The target is an FlgD Ig-like domain-containing protein.

Target sequence: MKFRNKIILVLMLTLSQPLYALDMKSIVAYPVPFNPEKTKLIVDNPAASFGAHKVLLSIFDVNGDMVLKKTLSAFPVYWNGRNGGGRLVKPGLYIIKIEIDDDNGDYGKKIIRILVDY

Starting nanobody, numbered sequentially along the chain: QVQLVESGGGLVQAGGSLRLSCAASGFTLTNAIVRWYRQAPGKEREWVAAISGIGDSTYYADSVKGRFTISRDNAKNTVYLQMNSLKPEDTAVYYCNVVSAISPDRELNYWGQGTQVTVSA

Here is the predicted structure of the unmutated complex.
Amino acid sequence: MKFRNKIILVLMLTLSQPLYALDMKSIVAYPVPFNPEKTKLIVDNPAASFGAHKVLLSIFDVNGDMVLKKTLSAFPVYWNGRNGGGRLVKPGLYIIKIEIDDDNGDYGKKIIRILVDY
Amino acid sequence: QVQLVESGGGLVQAGGSLRLSCAASGFTLTNAIVRWYRQAPGKEREWVAAISGIGDSTYYADSVKGRFTISRDNAKNTVYLQMNSLKPEDTAVYYCNVVSAISPDRELNYWGQGTQVTVSA
């Protein structure tokens, strides 16, 4: 009895990691395909109840080269399809990395692949 | 003129069902991400559900999973929230929301006026 209760308690303690690990599953990017001549890409979090937080948006091409890096304070986050020099990126696949640091020190990361098509 | 109009709210007993509608005029909801939020008096607005894209991926807050279903009817330019097994804690004003970019230089954030849902014990 006592030994099984201690095992259950230890398992519950190991499973009681911070309950505030950020849930990134609702973060989406749209429209896809993305046509920067007609619209902006919108990165949004419908469940955005992280409190005060920072959003780091990093965009890469398929070679892993940085296209853009922006820090913002809230969702939705927008991208006009231009690199850091203000030039429109070429059609192709791009990787959107979203990183969130909240005011409790919790961290989340999500990778979204998008198609730029125009 | 762009509008989002919610309807279908009302008074229902706990355990009952309601279907909310979010009808758009002046723009199309096809391929848009449409979200439902709710706000009880004196509380912060909270996200409830979302539907996105051509594939109609759906997302739900944990408090409503298995009870609420979001759906889209593109022919009617309308999104629905089917609410089953309603609880008193579901009592709130329900709002639909669309975030859109209408050109490379402009973003829009559309909110309806809301529809009241009251669930009695």

All structures and binding effects described here are inferred by computation, not observed in experiments.

## Design 1: V99H/E107Y

Once V99H/E107Y is in the sequence, predicted affinity is much lower. In the starting binder's CDR3, Val99 makes a backbone hydrogen bond to target Tyr30 and rests against Ile42, Pro76 and Tyr78. Binder Glu107 touches target Tyr78 and forms a salt bridge with Lys40. The variant cannot be placed reliably on the target. Crowding at 99 or lost charge at 107 could be responsible.

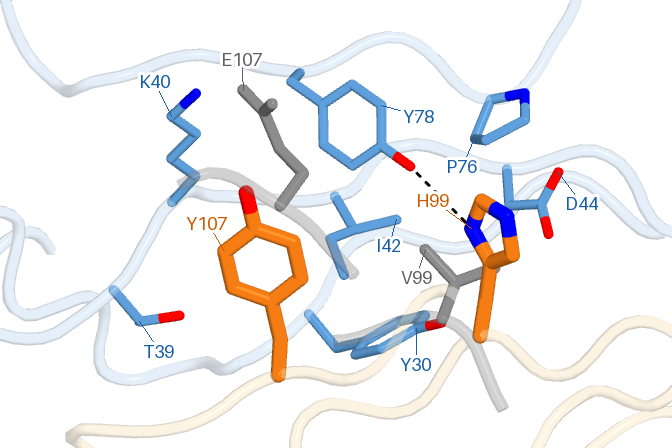
V99H/E107Y near target Tyr30, Lys40 and Ile42, with old side chains gray, new ones orange and target residues blue. Dashes in these pictures mark polar contacts in a single prediction; a bond that most other predictions lack is treated as absent in the text.

## Design 2: A101P

The predicted change in binding for A101P is a large decrease from the current lead, still the starting nanobody. Ala101 in CDR3 makes a backbone hydrogen bond to target Thr39 and touches Lys40. Proline lacks an amide hydrogen and restricts the backbone, which may be why no dependable complex emerges.

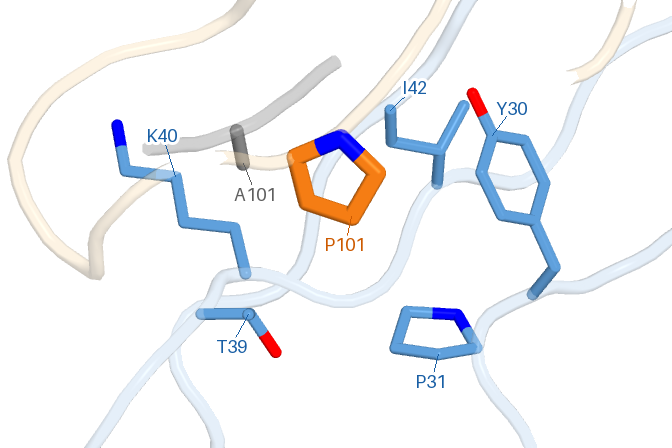
A101P beside target Thr39, Lys40 and Ile42.

## Design 3: Y59D/E107M

This design carries Y59D/E107M and is predicted to bind far less well than the current lead. Tyr59 in CDR2 originally lies against target Ser26 and Val28. Aspartate replaces its ring with a short, charged group, while methionine at 107 cannot form the salt bridge to target Lys40. Either loss could explain the uncertain binding mode.

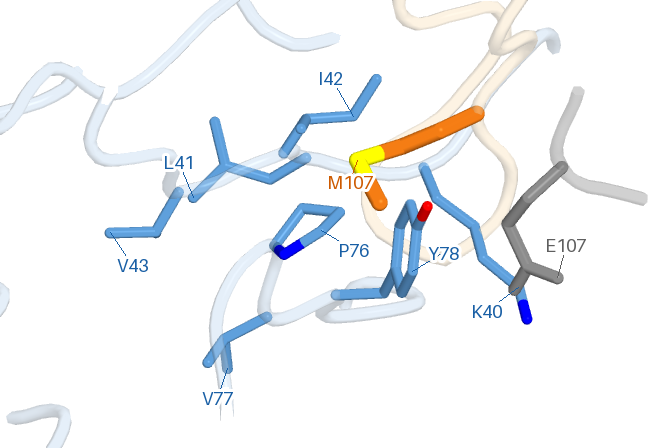
E107M laid onto the earlier pose, near target Lys40 and Tyr78.

## Design 4: A101E

According to the model, A101E likely weakens binding greatly. A glutamate near target Lys40 might seem attractive, yet no convincing arrangement is found. Taken with the proline result, this suggests that binder position 101 needs a small residue that lets its backbone approach target Thr39.

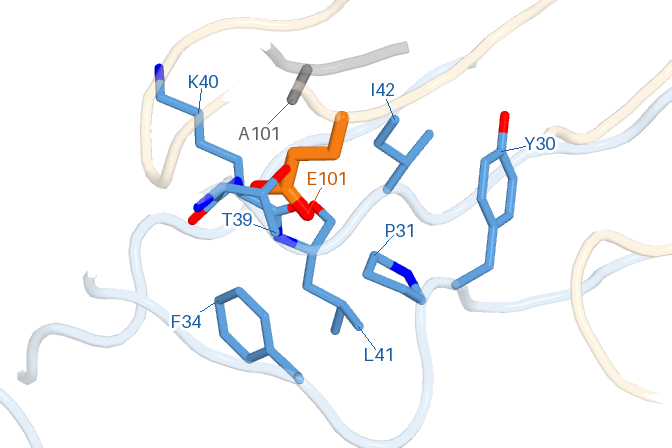
A101E overlaid on the earlier pose, with target Thr39, Lys40 and Ile42.

## Design 5: I33V/A101L

With I33V/A101L in place, affinity is expected to fall sharply. Ile33 in CDR1 leans on target Tyr30, and valine shortens it. Leucine adds bulk where binder Ala101 meets target Thr39 and Lys40. The variant has no trustworthy placement, consistent with a size limit at 101, although the edits are not separated.

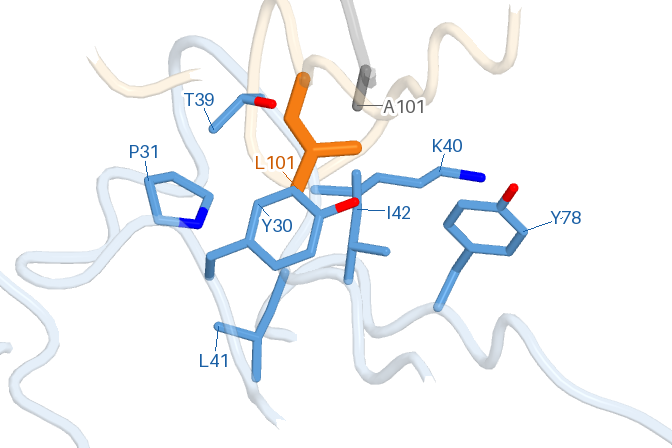
A101L on the earlier pose, near target Thr39, Lys40 and Ile42.

## Design 6: R35P/P104D

For R35P/P104D, the computed effect is a large loss of binding. Arg35 in CDR1 forms a salt bridge with target Asp44 and touches Pro46, while Pro104 in CDR3 sits against target Glu37 and Lys38. The new geometry is unresolved. Plausible costs include the missing positive charge and an aspartate close to the target's acidic Glu37.

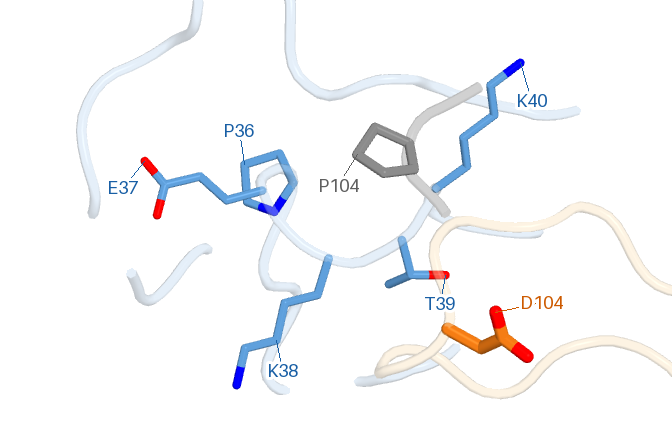
P104D superimposed on the earlier pose, beside target Glu37 and Lys38.

## Design 7: P104G/E107T

The binder carrying P104G/E107T falls far behind the current lead in predicted binding. Glycine removes the ring that meets target Glu37 and Lys38 and may loosen CDR3. Threonine gives up the charge that pairs with target Lys40. Without a reliable complex, both remain possible causes.

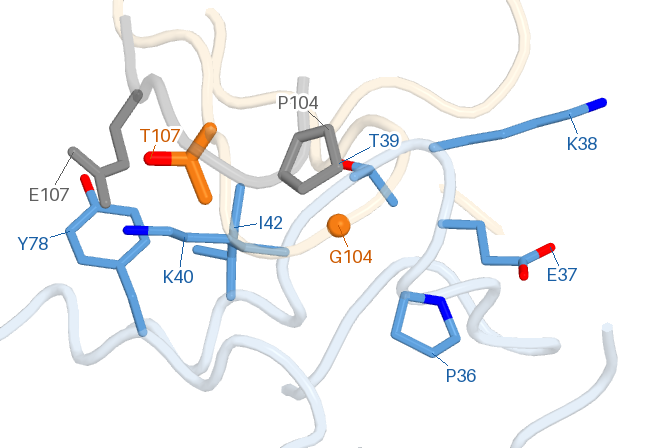
P104G/E107T on the earlier pose, with target Glu37, Lys38 and Lys40.

## Design 8: I33P/D105G

The model suggests that I33P/D105G greatly diminishes binding. Binder Ile33 contacts target Tyr30, whereas Asp105 in CDR3 only grazes target Lys40. Proline may distort CDR1 and glycine may make CDR3 more mobile, but the variant's placement is too uncertain to tell.

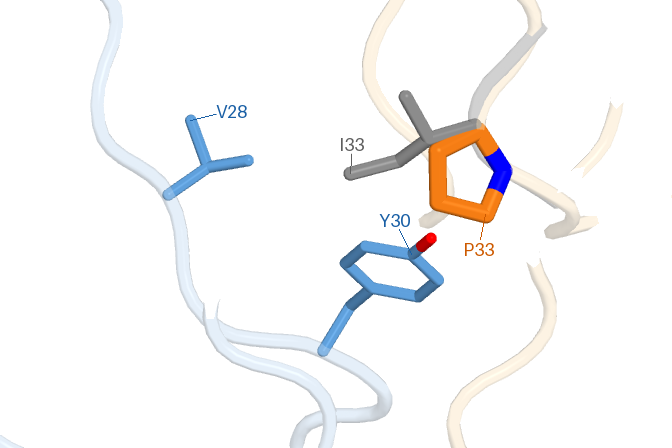
I33P laid onto the earlier pose, near target Val28 and Tyr30.

## Design 9: R35L

Once R35L is introduced, modelled affinity is much lower. This edit isolates binder Arg35, and no clear binding mode survives it. Leucine could offer nonpolar surface to target Pro46 but cannot pair with Asp44, so the salt bridge appears important.

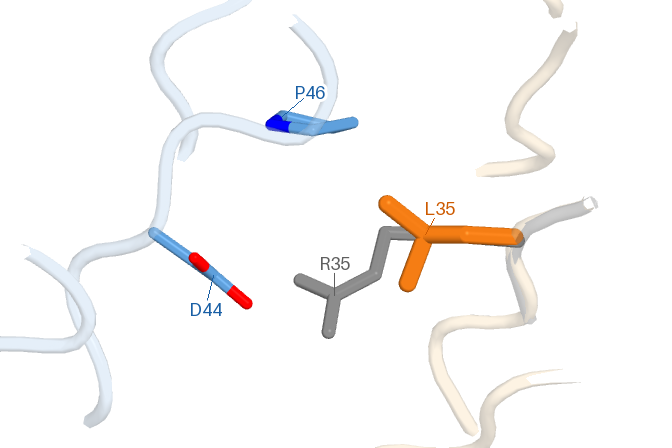
R35L on the earlier pose, beside target Asp44 and Pro46.

## Design 10: R35M

The predicted result of R35M is a steep drop in binding. Methionine is unbranched and flexible like arginine, but uncharged, and again the complex is poorly defined. Proline, leucine and methionine together suggest that binder position 35 needs a positive charge facing target Asp44.

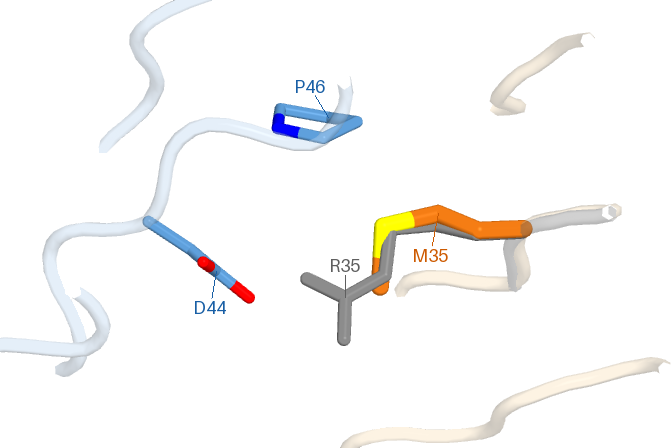
R35M overlaid on the earlier pose, with target Asp44 and Pro46.

## Design 11: I33V/S103R

Here the binder carries I33V/S103R and underperforms the current lead in predicted binding. Valine trims the side chain facing target Tyr30. Ser103 in CDR3 only brushes target Lys38, Thr39 and Lys40, so arginine there could be repelled by the lysines. No dependable structure distinguishes these explanations.

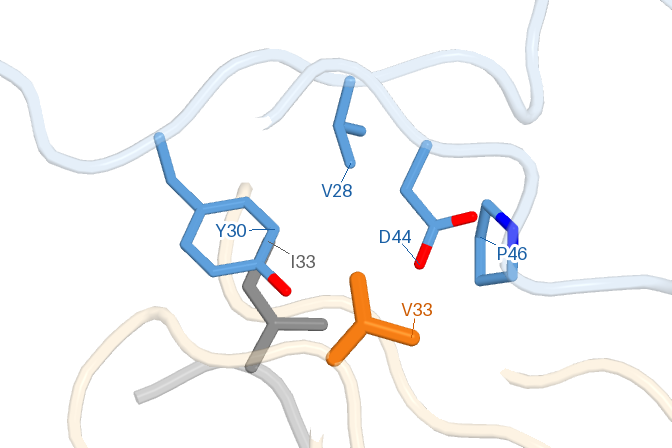
I33V near target Val28, Tyr30 and Pro46.

## Design 12: V99M/S103V

By the model's account, V99M/S103V likely reduces binding severely. Methionine may be too long for the space binder Val99 occupies against target Ile42, Pro76 and Tyr78. Valine at 103 also removes a hydroxyl near a polar target loop. The new contacts cannot be established, so neither edit can be singled out.

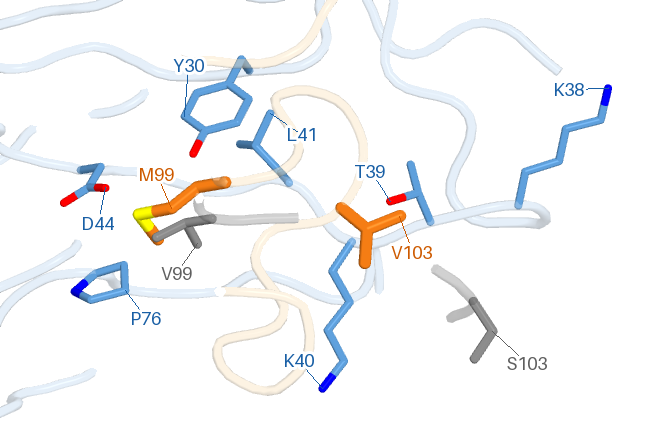
V99M/S103V on the earlier pose, with target Tyr30, Lys38, Lys40 and Pro76.

## Design 13: S52V

With S52V in the sequence, predicted affinity is higher. Ser52 in CDR2 has no persistent contact, whereas valine settles against target Tyr30, probably because its nonpolar branches suit the aromatic ring. Elsewhere, binder Asn31 gains a backbone hydrogen bond to target Tyr30, and framework Tyr37 meets target Phe50. This design becomes the current lead, and S52V is carried forward.

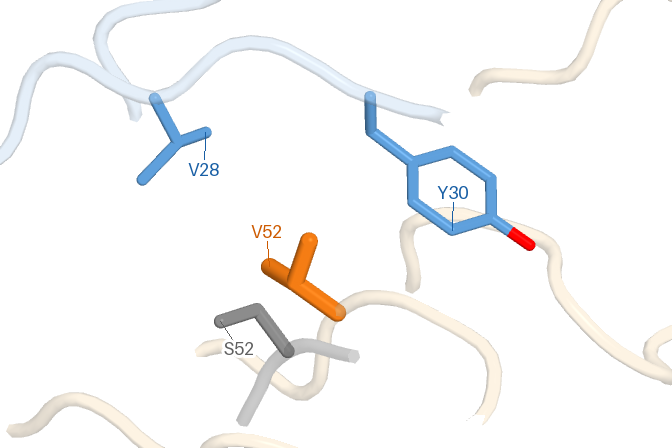
S52V beside target Val28 and Tyr30.

## Design 14: V52F

For V52F, the computed change in binding is essentially none. Binder Phe52 keeps the contact with target Tyr30 and also reaches Val28. The position seems to accept nonpolar side chains of different sizes, though the added contact brings no evident benefit. The current lead keeps Val52.

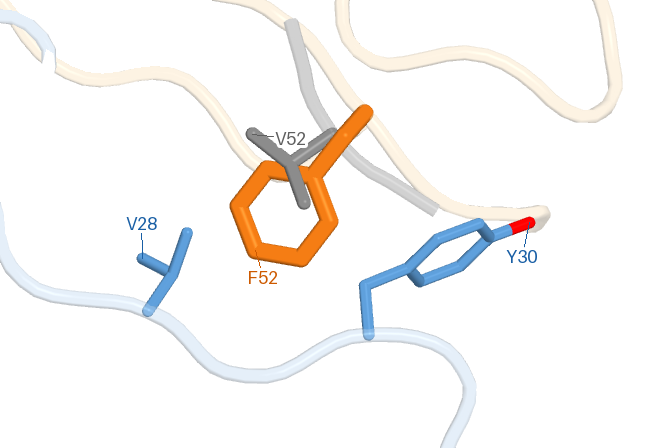
V52F beside target Val28 and Tyr30.

## Design 15: N31G

The design carrying N31G roughly matches the current lead in predicted binding. Both asparagine and glycine at this CDR1 position make the backbone hydrogen bond to target Tyr30, which probably explains why the side chain is dispensable. The edit is not retained.

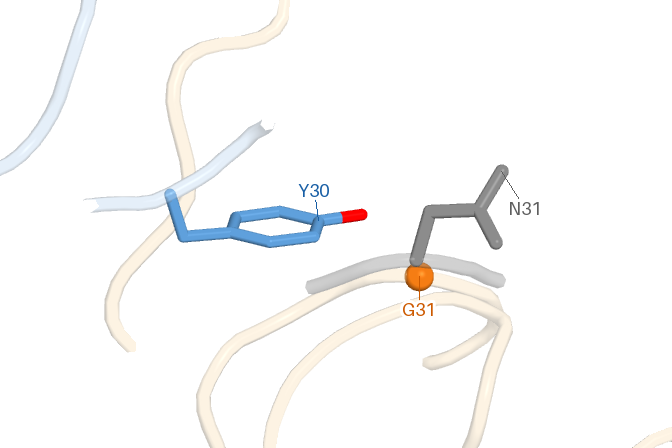
N31G next to target Tyr30.

## Design 16: T30S/R106E

According to the model, T30S/R106E likely enhances binding. In CDR1, Thr30 has no stable contact and serine only skims target Tyr30. In CDR3, Arg106 grazes target Lys40 and glutamate makes no lasting contact. Removing a positive charge near that lysine may help, but the contacts do not really explain the gain. Both edits join S52V in the current lead.

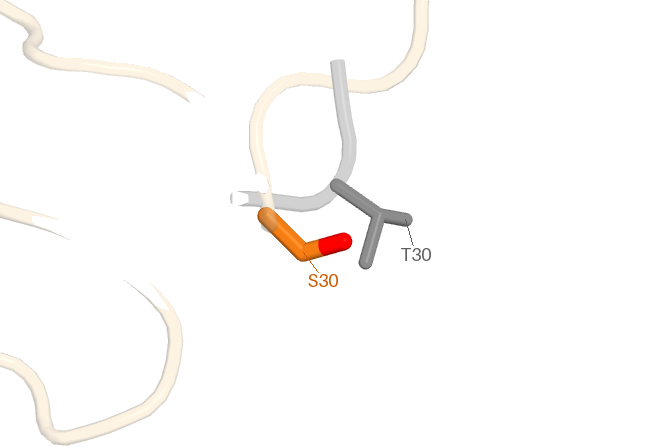
T30S, with no target residue close enough to be drawn.

## Design 17: S30F/V99A

Once S30F/V99A is added, expected affinity is much lower. Binder Phe30, like the serine before it, makes only glancing contact with target Tyr30. Binder Val99 fits against target Ile42 and Pro76, whereas alanine scarcely reaches Ile42. That lost packing is the likelier cause, though an effect of Phe30 cannot be excluded.

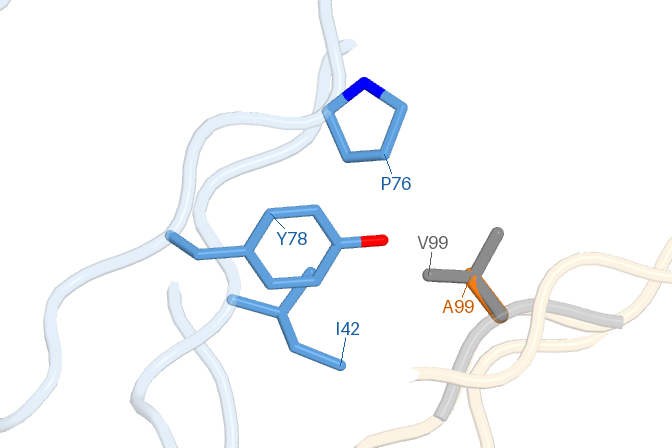
V99A facing target Ile42, Pro76 and Tyr78.

## Design 18: V99W

The predicted change for V99W is a large decrease in binding. Tryptophan is probably too bulky for valine's place against target Ile42 and Pro76, and no credible complex results. The histidine, methionine and alanine variants each included another edit, but they too are consistent with a narrow size preference at binder position 99.

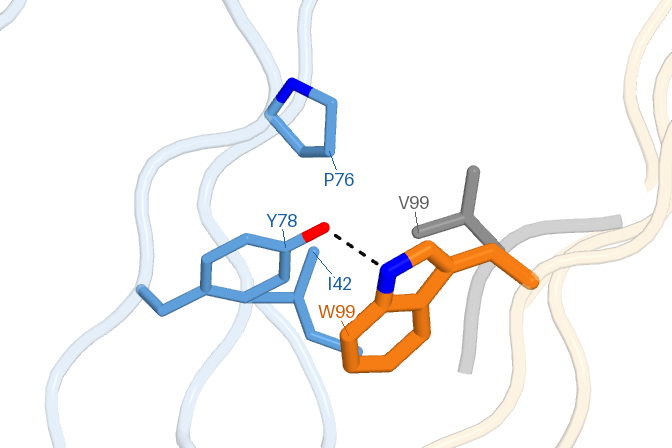
V99W on view against target Ile42, Pro76 and Tyr78.

## Design 19: I33M/G53V

This binder carries I33M/G53V and far outperforms the current lead in predicted binding. Binder Ile33 touches target Tyr30 and Ile42, while methionine keeps Tyr30 and exchanges Ile42 for Pro46. In CDR2, Gly53 brushes target Tyr30 and valine has no consistent contact.

Binder Arg35 and Tyr37 also gain hydrogen bonds to target Ser49, and binder Val99 recovers the backbone hydrogen bond to target Tyr30 seen at the start. This suggests a wider adjustment of the interface that cannot be credited to either edit alone. Both are kept.

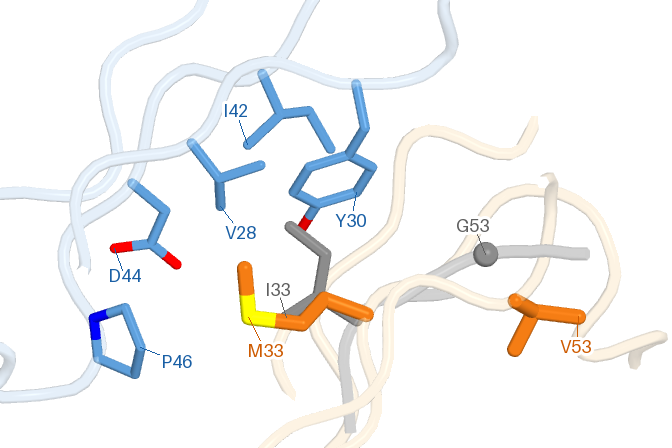
I33M/G53V near target Tyr30, Ile42 and Pro46.

## What the target favors

The best design overall is Design 19, which carries T30S/I33M/S52V/G53V/R106E and is predicted to bind far better than the starting nanobody, with a confidently modelled interface.

Final sequence: QVQLVESGGGLVQAGGSLRLSCAASGFTLSNAMVRWYRQAPGKEREWVAAIVVIGDSTYYADSVKGRFTISRDNAKNTVYLQMNSLKPEDTAVYYCNVVSAISPDEELNYWGQGTQVTVSA

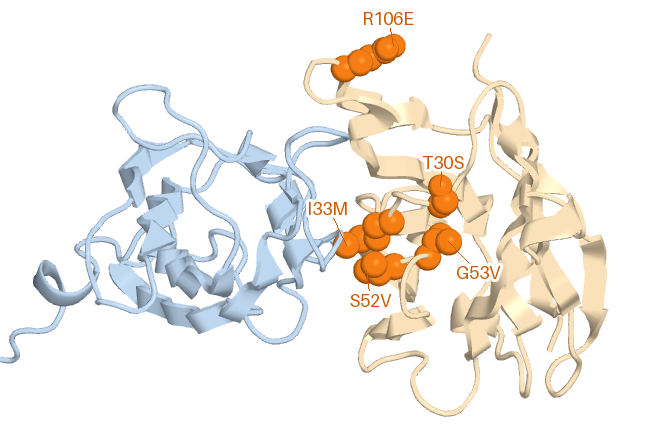
The final complex, with the target pale blue, the binder pale orange and side chains that differ from the start as orange spheres.

The predictions favor nonpolar side chains around target Tyr30 and Val28. Valine or phenylalanine serves at binder position 52, alongside Met33 and Tyr59, although Met33 is supported only in combination with Val53. The binder's framework extends the interface: Tyr37, Arg45 and Trp111 meet target Phe50, and binder Trp47 lies against target Ser26, Pro46 and Ala47.

They also favor complementary charges. The evidence is clearest for binder Arg35 opposite target Asp44. Binder Glu107 opposite target Lys40 appears worth keeping too, though it is only ever changed alongside another residue.

In CDR3, the predictions favor compact residues: Val99 against target Ile42 and Pro76, Ala101 with its backbone bonded to target Thr39, and probably Pro104 against target Glu37 and Lys38. They argue against neutralizing the salt bridges, enlarging or shrinking residue 99, adding bulk at 101, and placing proline at 33, 35 or 101.